# Side-chain changes in a minibinder for a Pseudomonas Imm45 immunity protein

The target is an Imm45 family immunity protein from Pseudomonas, represented here by what may be a single domain.

Target sequence: MDVRRKLVDIKSEVVERGNVLTVSGSKSYEGKVDFMVFETGMSDRPYGLIVSSGYKAGLILAYLPPSSARTRGGIDRKWLIEEWSKWVCPESDVRDVWWRPYYEAD

Its site combines hydrophobic strand and loop residues with a short helix and several charged side chains. The binder is a helical protein of 83 residues.

Starting binder sequence: MSKELKEFKAYVEKQFRDARIGIKENGVPKDEQHTALNKKAFELLMNPDSKVLKFLLSEPELSQEAQEIVHKTFDEELAILLS

At the outset, binder helix 2 runs from the target's Lys86 and Trp87, past Pro90 and Cys89, to Leu61 and Val51. Helix 3 meets target Tyr55, Lys56 and Leu59, while helix 4 reaches target Leu59, Ile60, Ala62, Tyr63 and Arg45. Every structure and binding outcome described here is computed rather than measured. Each design changes the binder and is compared with the incumbent, the best design up to that point.

## L56Y

The L56Y change is predicted to hurt binding. In the incumbent, Leu56 of binder helix 3 rests against target Leu59, a simple aliphatic pairing. The tyrosine design cannot be placed reliably on the target, so its contacts are unknown, but a rigid ring with a polar tip may fit this spot poorly.

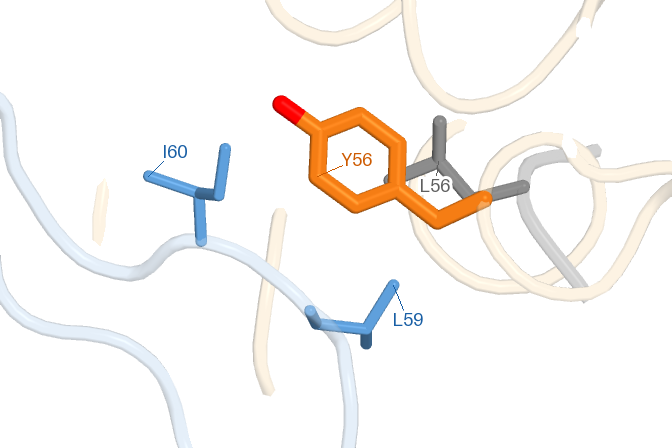
L56Y overlaid on the earlier pose near target Leu59 and Ile60, with the old side chain gray, the new one orange and target residues blue. In every panel, a dashed line is a polar contact in that particular model; the text goes by what most predictions agree on, which may be fewer bonds.

## D31Y and E68Q

With D31Y and E68Q introduced, predicted affinity falls. Binder Asp31, in helix 2, only grazes target Lys86, and Glu68, in helix 4, has no lasting partner on the target. Both changes remove a negative charge, but the resulting pose is uncertain, and such sparse starting contacts do not explain the loss.

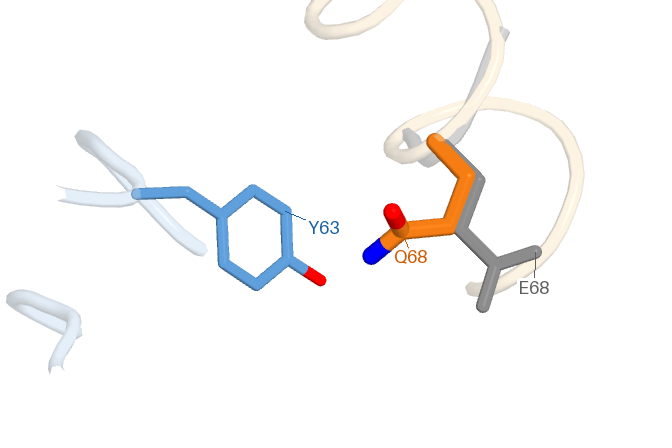
E68Q overlaid on the earlier pose, with target Tyr63.

## N47I and E68F

For the N47I and E68F design, the modelled interface binds worse. Neither binder Asn47, in the loop after helix 2, nor Glu68 touches the target consistently, and the variant finds no dependable binding position. Hydrophobic groups may be a liability at sites with nothing to bury them, although neither change can be blamed individually.

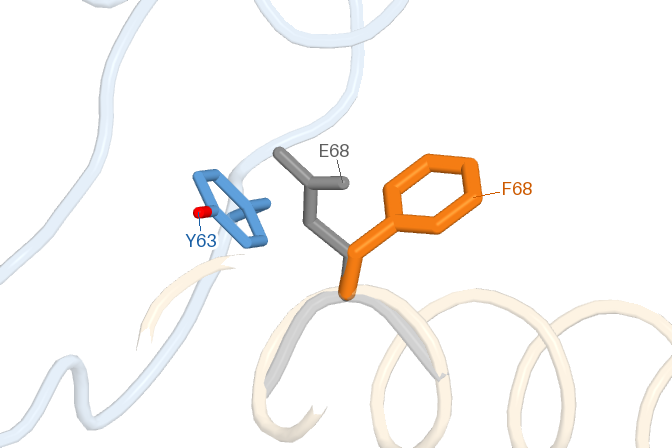
E68F superimposed on the earlier pose beside target Tyr63.

## H34W

For predicted binding, H34W is harmful. His34 of binder helix 2 lies against target Lys86 and Trp87, whereas the tryptophan design has no well-defined pose. The larger indole may need more room than this edge of the site provides.

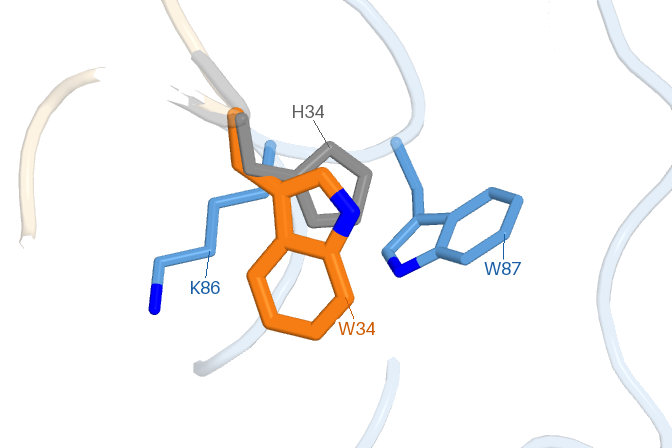
H34W overlaid on the earlier pose next to target Lys86 and Trp87.

## F42W and M46F

As a result of F42W and M46F, a large amount of predicted affinity is gained. Both positions lie in binder helix 2. Phe42 touches target Leu61 and Cys89; Trp42 keeps these, adds Phe35 and Pro90, and hydrogen-bonds to the backbone of target Lys27. Met46 contacts target Val51 and Leu61 and forms a backbone hydrogen bond to Lys56. Phe46 gives up that bond but lies among target Tyr29, Val33, Phe35, Val51, Lys56 and Leu61.

Farther along the helix, binder His34 gains a hydrogen bond to the target's Lys86 backbone, and Thr35 gains one to target Ser85. Fuller coverage of the hydrophobic strand surface is a plausible cause of the gain, though this design cannot apportion the credit. Both changes carry forward in the new incumbent.

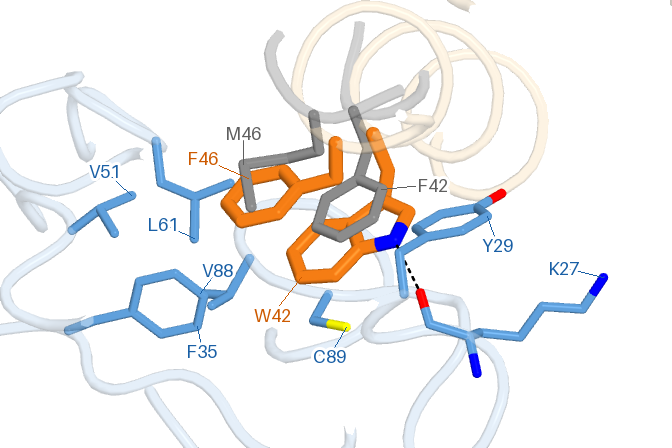
F42W and M46F among target Lys27, Tyr29, Phe35, Val51, Leu61 and Cys89.

## T35E

The T35E change is predicted to hurt binding severely. Thr35 in binder helix 2 both touches and hydrogen-bonds to target Ser85, while glutamate retains only the touch. Binder Lys39 also leaves target Glu91, and Trp42 loses its bond to target Lys27. A short hydroxyl side chain probably suits this close approach better than a long, charged one.

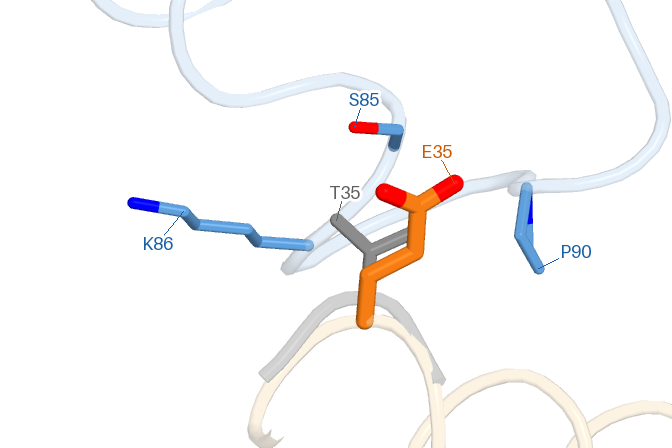
T35E with target Ser85, Lys86 and Pro90.

## P48D and Q67E

With P48D and Q67E introduced, predicted affinity holds roughly steady. In the binder loop, Pro48 leans on target Tyr29, whereas Asp48 forms a hydrogen bond to target Tyr55 and a salt bridge with Lys56. In helix 4, Glu67 preserves Gln67's contact with target Leu59 and its bond to the Ile60 backbone, and now nestles against Ile60 too.

However, binder Asn47 parts from target Tyr29, Lys39 from Glu91, and Trp42 from Lys27. The new polar interactions may merely offset these losses and the cost of shedding water. Neither change is retained.

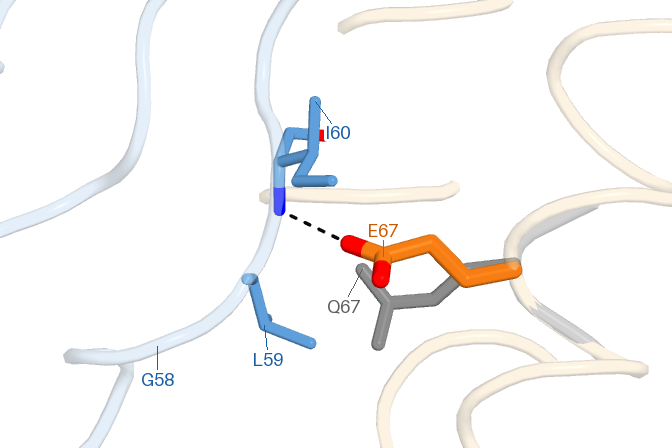
Q67E beside target Gly58, Leu59 and Ile60.

## H34L

For the H34L design, the modelled interface binds far worse, and no trustworthy pose emerges. In the incumbent, binder His34 hydrogen-bonds to the target's Lys86 backbone while touching Lys86 and Trp87. A leucine side chain cannot make that bond. Taken with H34W, this suggests that the position needs polarity as well as moderate size.

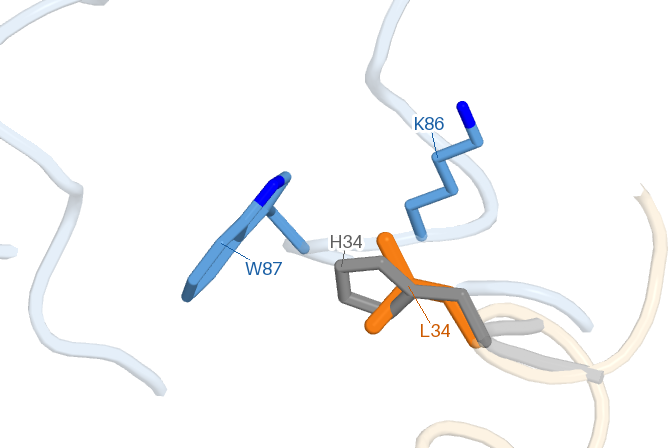
H34L superimposed on the earlier pose near target Lys86 and Trp87.

## H71Y

For predicted binding, H71Y is detrimental. His71 of binder helix 4 hydrogen-bonds to the target's Ile60 backbone and sits against Ile60, Leu61 and Tyr63. Of these, tyrosine keeps only Tyr63, and it reaches toward target Arg45 instead. The binder loop also withdraws from target Tyr29. The longer side chain apparently cannot place a polar group where histidine does.

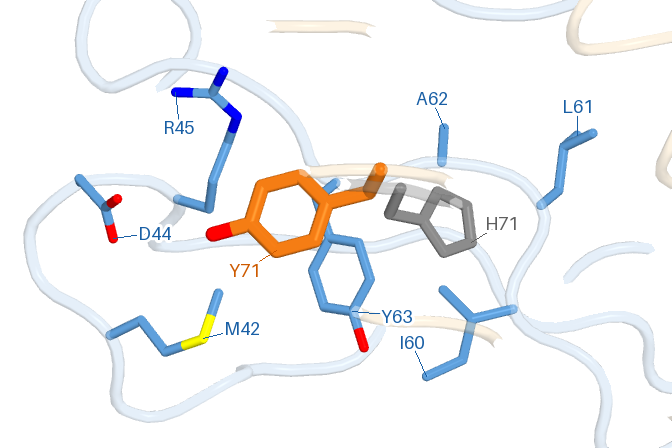
H71Y with target Arg45, Ile60, Leu61, Ala62 and Tyr63.

## N38L

As a result of N38L, a great deal of predicted affinity is lost. Asn38 in binder helix 2 hydrogen-bonds to the backbone of target Ser85 and Lys86, nestled among Lys86, Trp87 and Pro90. The leucine design has no reliable placement. Since the side chains are similar in size, the likely problem is that leucine leaves those backbone groups without a partner.

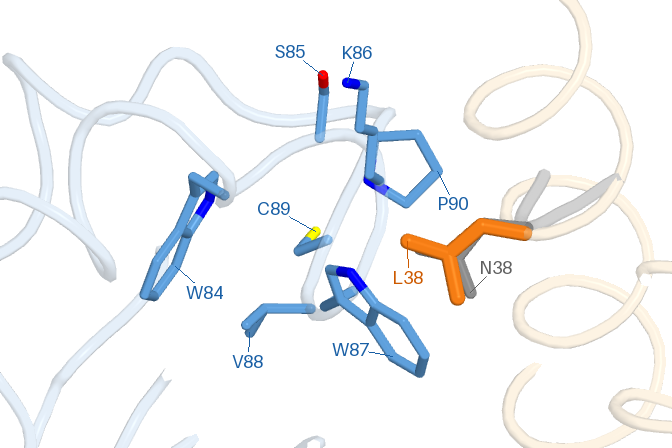
N38L overlaid on the earlier pose near target Ser85, Lys86, Trp87 and Pro90.

## L78F

The L78F change is predicted to weaken binding greatly. Leu78 in binder helix 4 touches target Trp87, but phenylalanine makes no stable target contact. Binder Thr35 and Asn38 both lose their hydrogen bonds to target Ser85, and Asn38 no longer lies against Lys86. The bulkier ring may therefore disturb the seating of neighbouring helix 2.

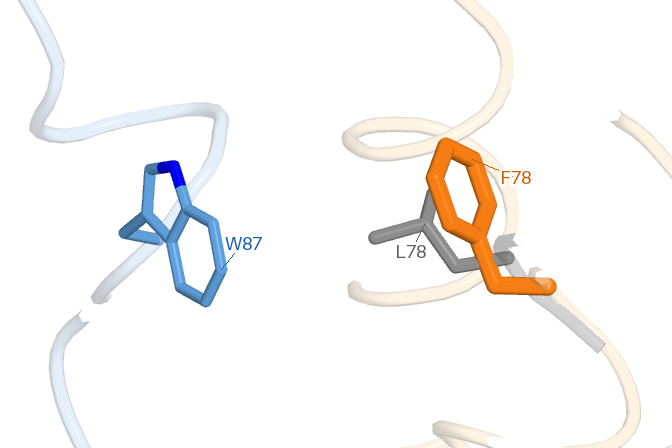
L78F and target Trp87.

## A41R

With A41R introduced, predicted affinity rises. Ala41 in binder helix 2 makes no persistent target contact, whereas arginine extends to target Ala62 and hydrogen-bonds to the Trp87 backbone. Binder Asn38 also gains a bond to the target's Val88 backbone, and Trp42 a contact with target Glu91. Arginine seems to contribute reach and hydrogen-bond donors, as no salt bridge appears. This design, which keeps F42W and M46F, becomes the incumbent.

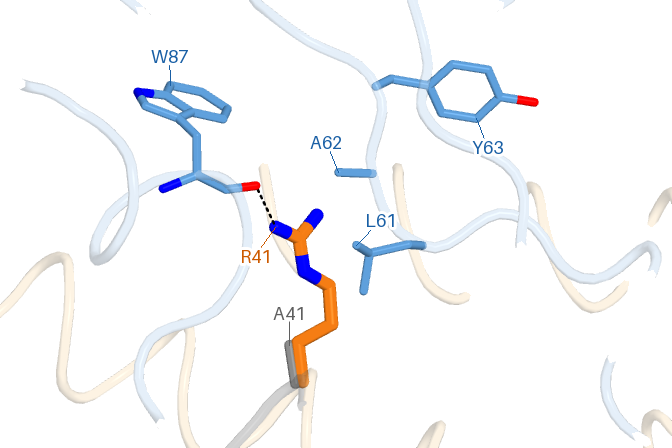
A41R with target Leu61, Ala62, Tyr63 and Trp87.

## R41P and W42F

For the R41P and W42F design, the modelled interface binds much worse, and its geometry is left uncertain. The changes remove the binder arginine that reaches target Ala62 and Trp87, along with the indole that bonds to target Lys27. Proline also lacks the backbone NH needed within a helix, so it may distort helix 2, but this comparison alone cannot separate the two changes.

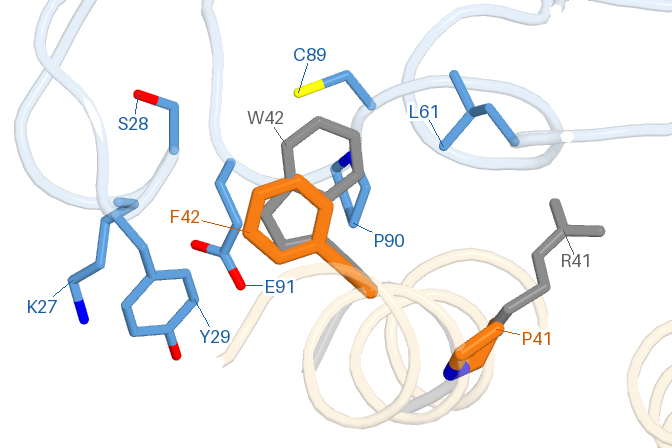
R41P and W42F overlaid on the earlier pose near target Lys27, Leu61, Cys89, Pro90 and Glu91.

## W42F

For predicted binding, W42F alone is essentially inconsequential, and the incumbent stands. Binder Phe42 retains target Leu61, Cys89 and Pro90 and picks up Tyr29, while losing Phe35, Glu91 and the bond to Lys27. Binder Arg41 leaves target Ala62 but gains bonds to the Leu61 and Val88 backbones.

Tryptophan is thus dispensable here, which implicates proline in the preceding loss. It also suggests that Phe46 supplies much of the earlier paired gain, although the presence of Arg41 makes that inference indirect.

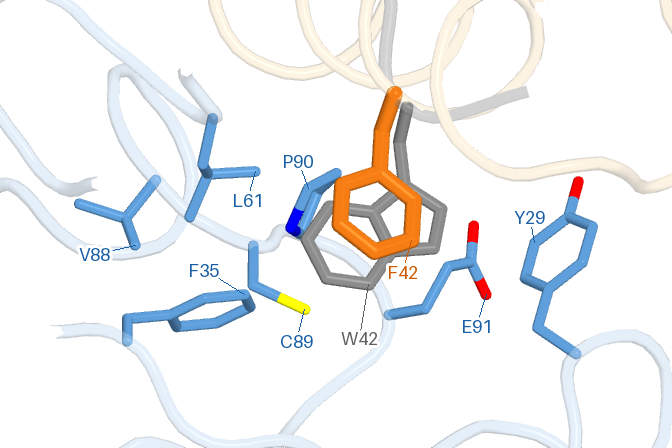
W42F among target Tyr29, Phe35, Leu61, Cys89, Pro90 and Glu91.

## H34Q and W42F

As a result of H34Q and W42F, predicted affinity is neither appreciably gained nor lost. Binder Phe42 again covers target Tyr29, Leu61, Cys89 and Pro90, this time keeping Glu91. Gln34 loses histidine's contact with target Trp87 but preserves the hydrogen bond to the Lys86 backbone. Because W42F is neutral by itself, glutamine appears an adequate substitute, supporting the need for a modestly sized hydrogen-bonding group. The incumbent is unchanged.

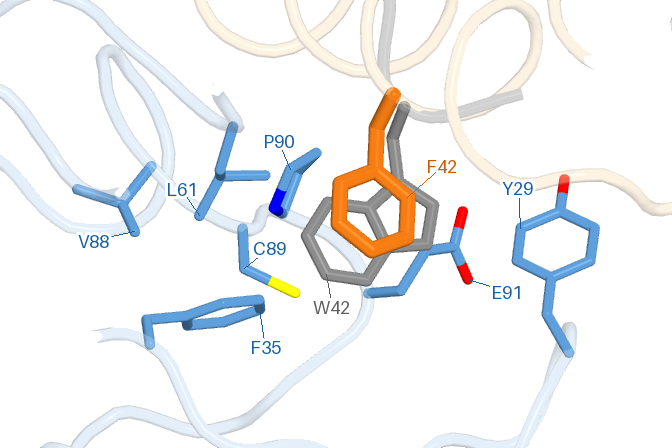
W42F in the design that also carries H34Q, with target Tyr29, Phe35, Leu61, Cys89 and Pro90.

## K39I and H71M

The K39I and H71M changes are predicted to hurt binding. In binder helix 2, Ile39 touches target Pro90 just as lysine does. Binder Met71 contacts target Met42 and Tyr63, but abandons Ile60, Leu61 and the backbone hydrogen bond. Binder Leu78 also loses target Trp87. The contacts cast more suspicion on position 71, though a contribution from K39I cannot be excluded.

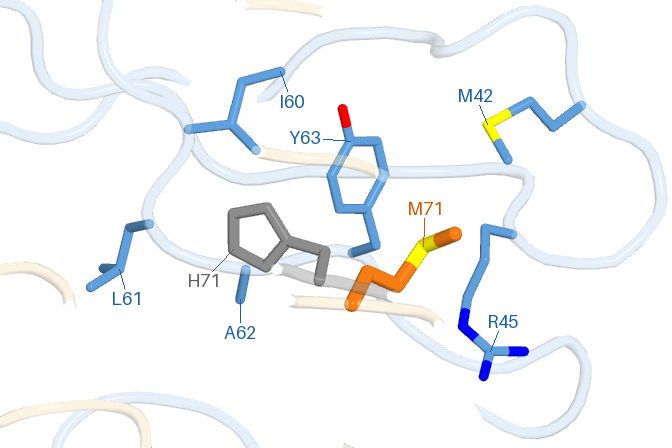
H71M with target Met42, Ile60, Leu61 and Tyr63.

## H71D

With H71D introduced, predicted affinity falls sharply. Binder Asp71 touches only target Tyr63, losing Ile60 and Leu61, and binder Leu56 separates from target Leu59. Like tyrosine and methionine, aspartate fails to reproduce histidine's bond to the Ile60 backbone. A charge beside this hydrophobic stretch may impose a further cost.

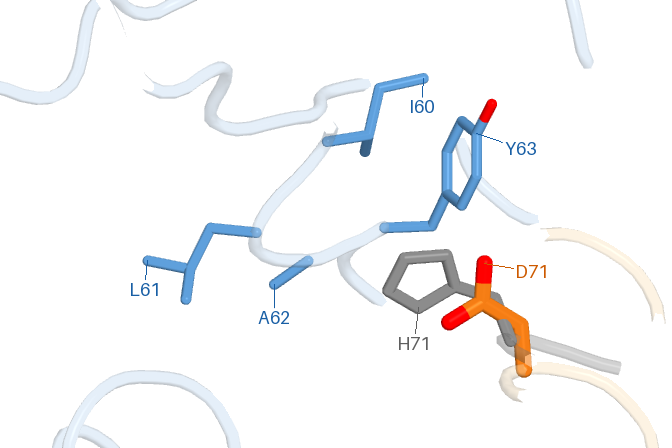
H71D beside target Ile60, Leu61, Ala62 and Tyr63.

## The design carrying A41R, F42W and M46F

The best design overall differs from the start by these changes in helix 2. It is predicted to bind far better than the starting design, and its interface is modelled with confidence.

Final binder sequence: MSKELKEFKAYVEKQFRDARIGIKENGVPKDEQHTALNKKRWELLFNPDSKVLKFLLSEPELSQEAQEIVHKTFDEELAILLS

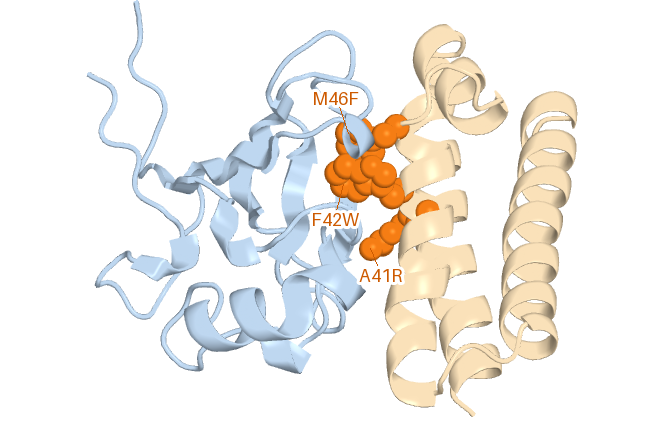
The final complex, with the target pale blue, the binder pale orange and side chains that differ from the start as orange spheres.

## What the target wants from a binder

The predictions favor an aromatic centre on binder helix 2. Phenylalanine at position 46 covers the target surface formed by Tyr29, Val33, Phe35, Val51 and Leu61, while either tryptophan or phenylalanine serves at position 42, over target Leu61, Cys89 and Pro90.

Around this centre, they favor precisely placed hydrogen bonds, mostly to the target's backbone. Histidine or glutamine at binder position 34, threonine at 35, asparagine at 38 and arginine at 41 engage the target from Ser85 to Val88. Binder His71 secures target Ile60, and the leucines at binder positions 56 and 78 suit target Leu59 and Trp87 better than the aromatic replacements tried.

The predictions disfavor hydrophobic substitutes for the polar anchors, acidic residues at binder positions 35 and 71, and proline within helix 2. Added bulk or charge appears worthwhile only where it fits without displacing these interactions.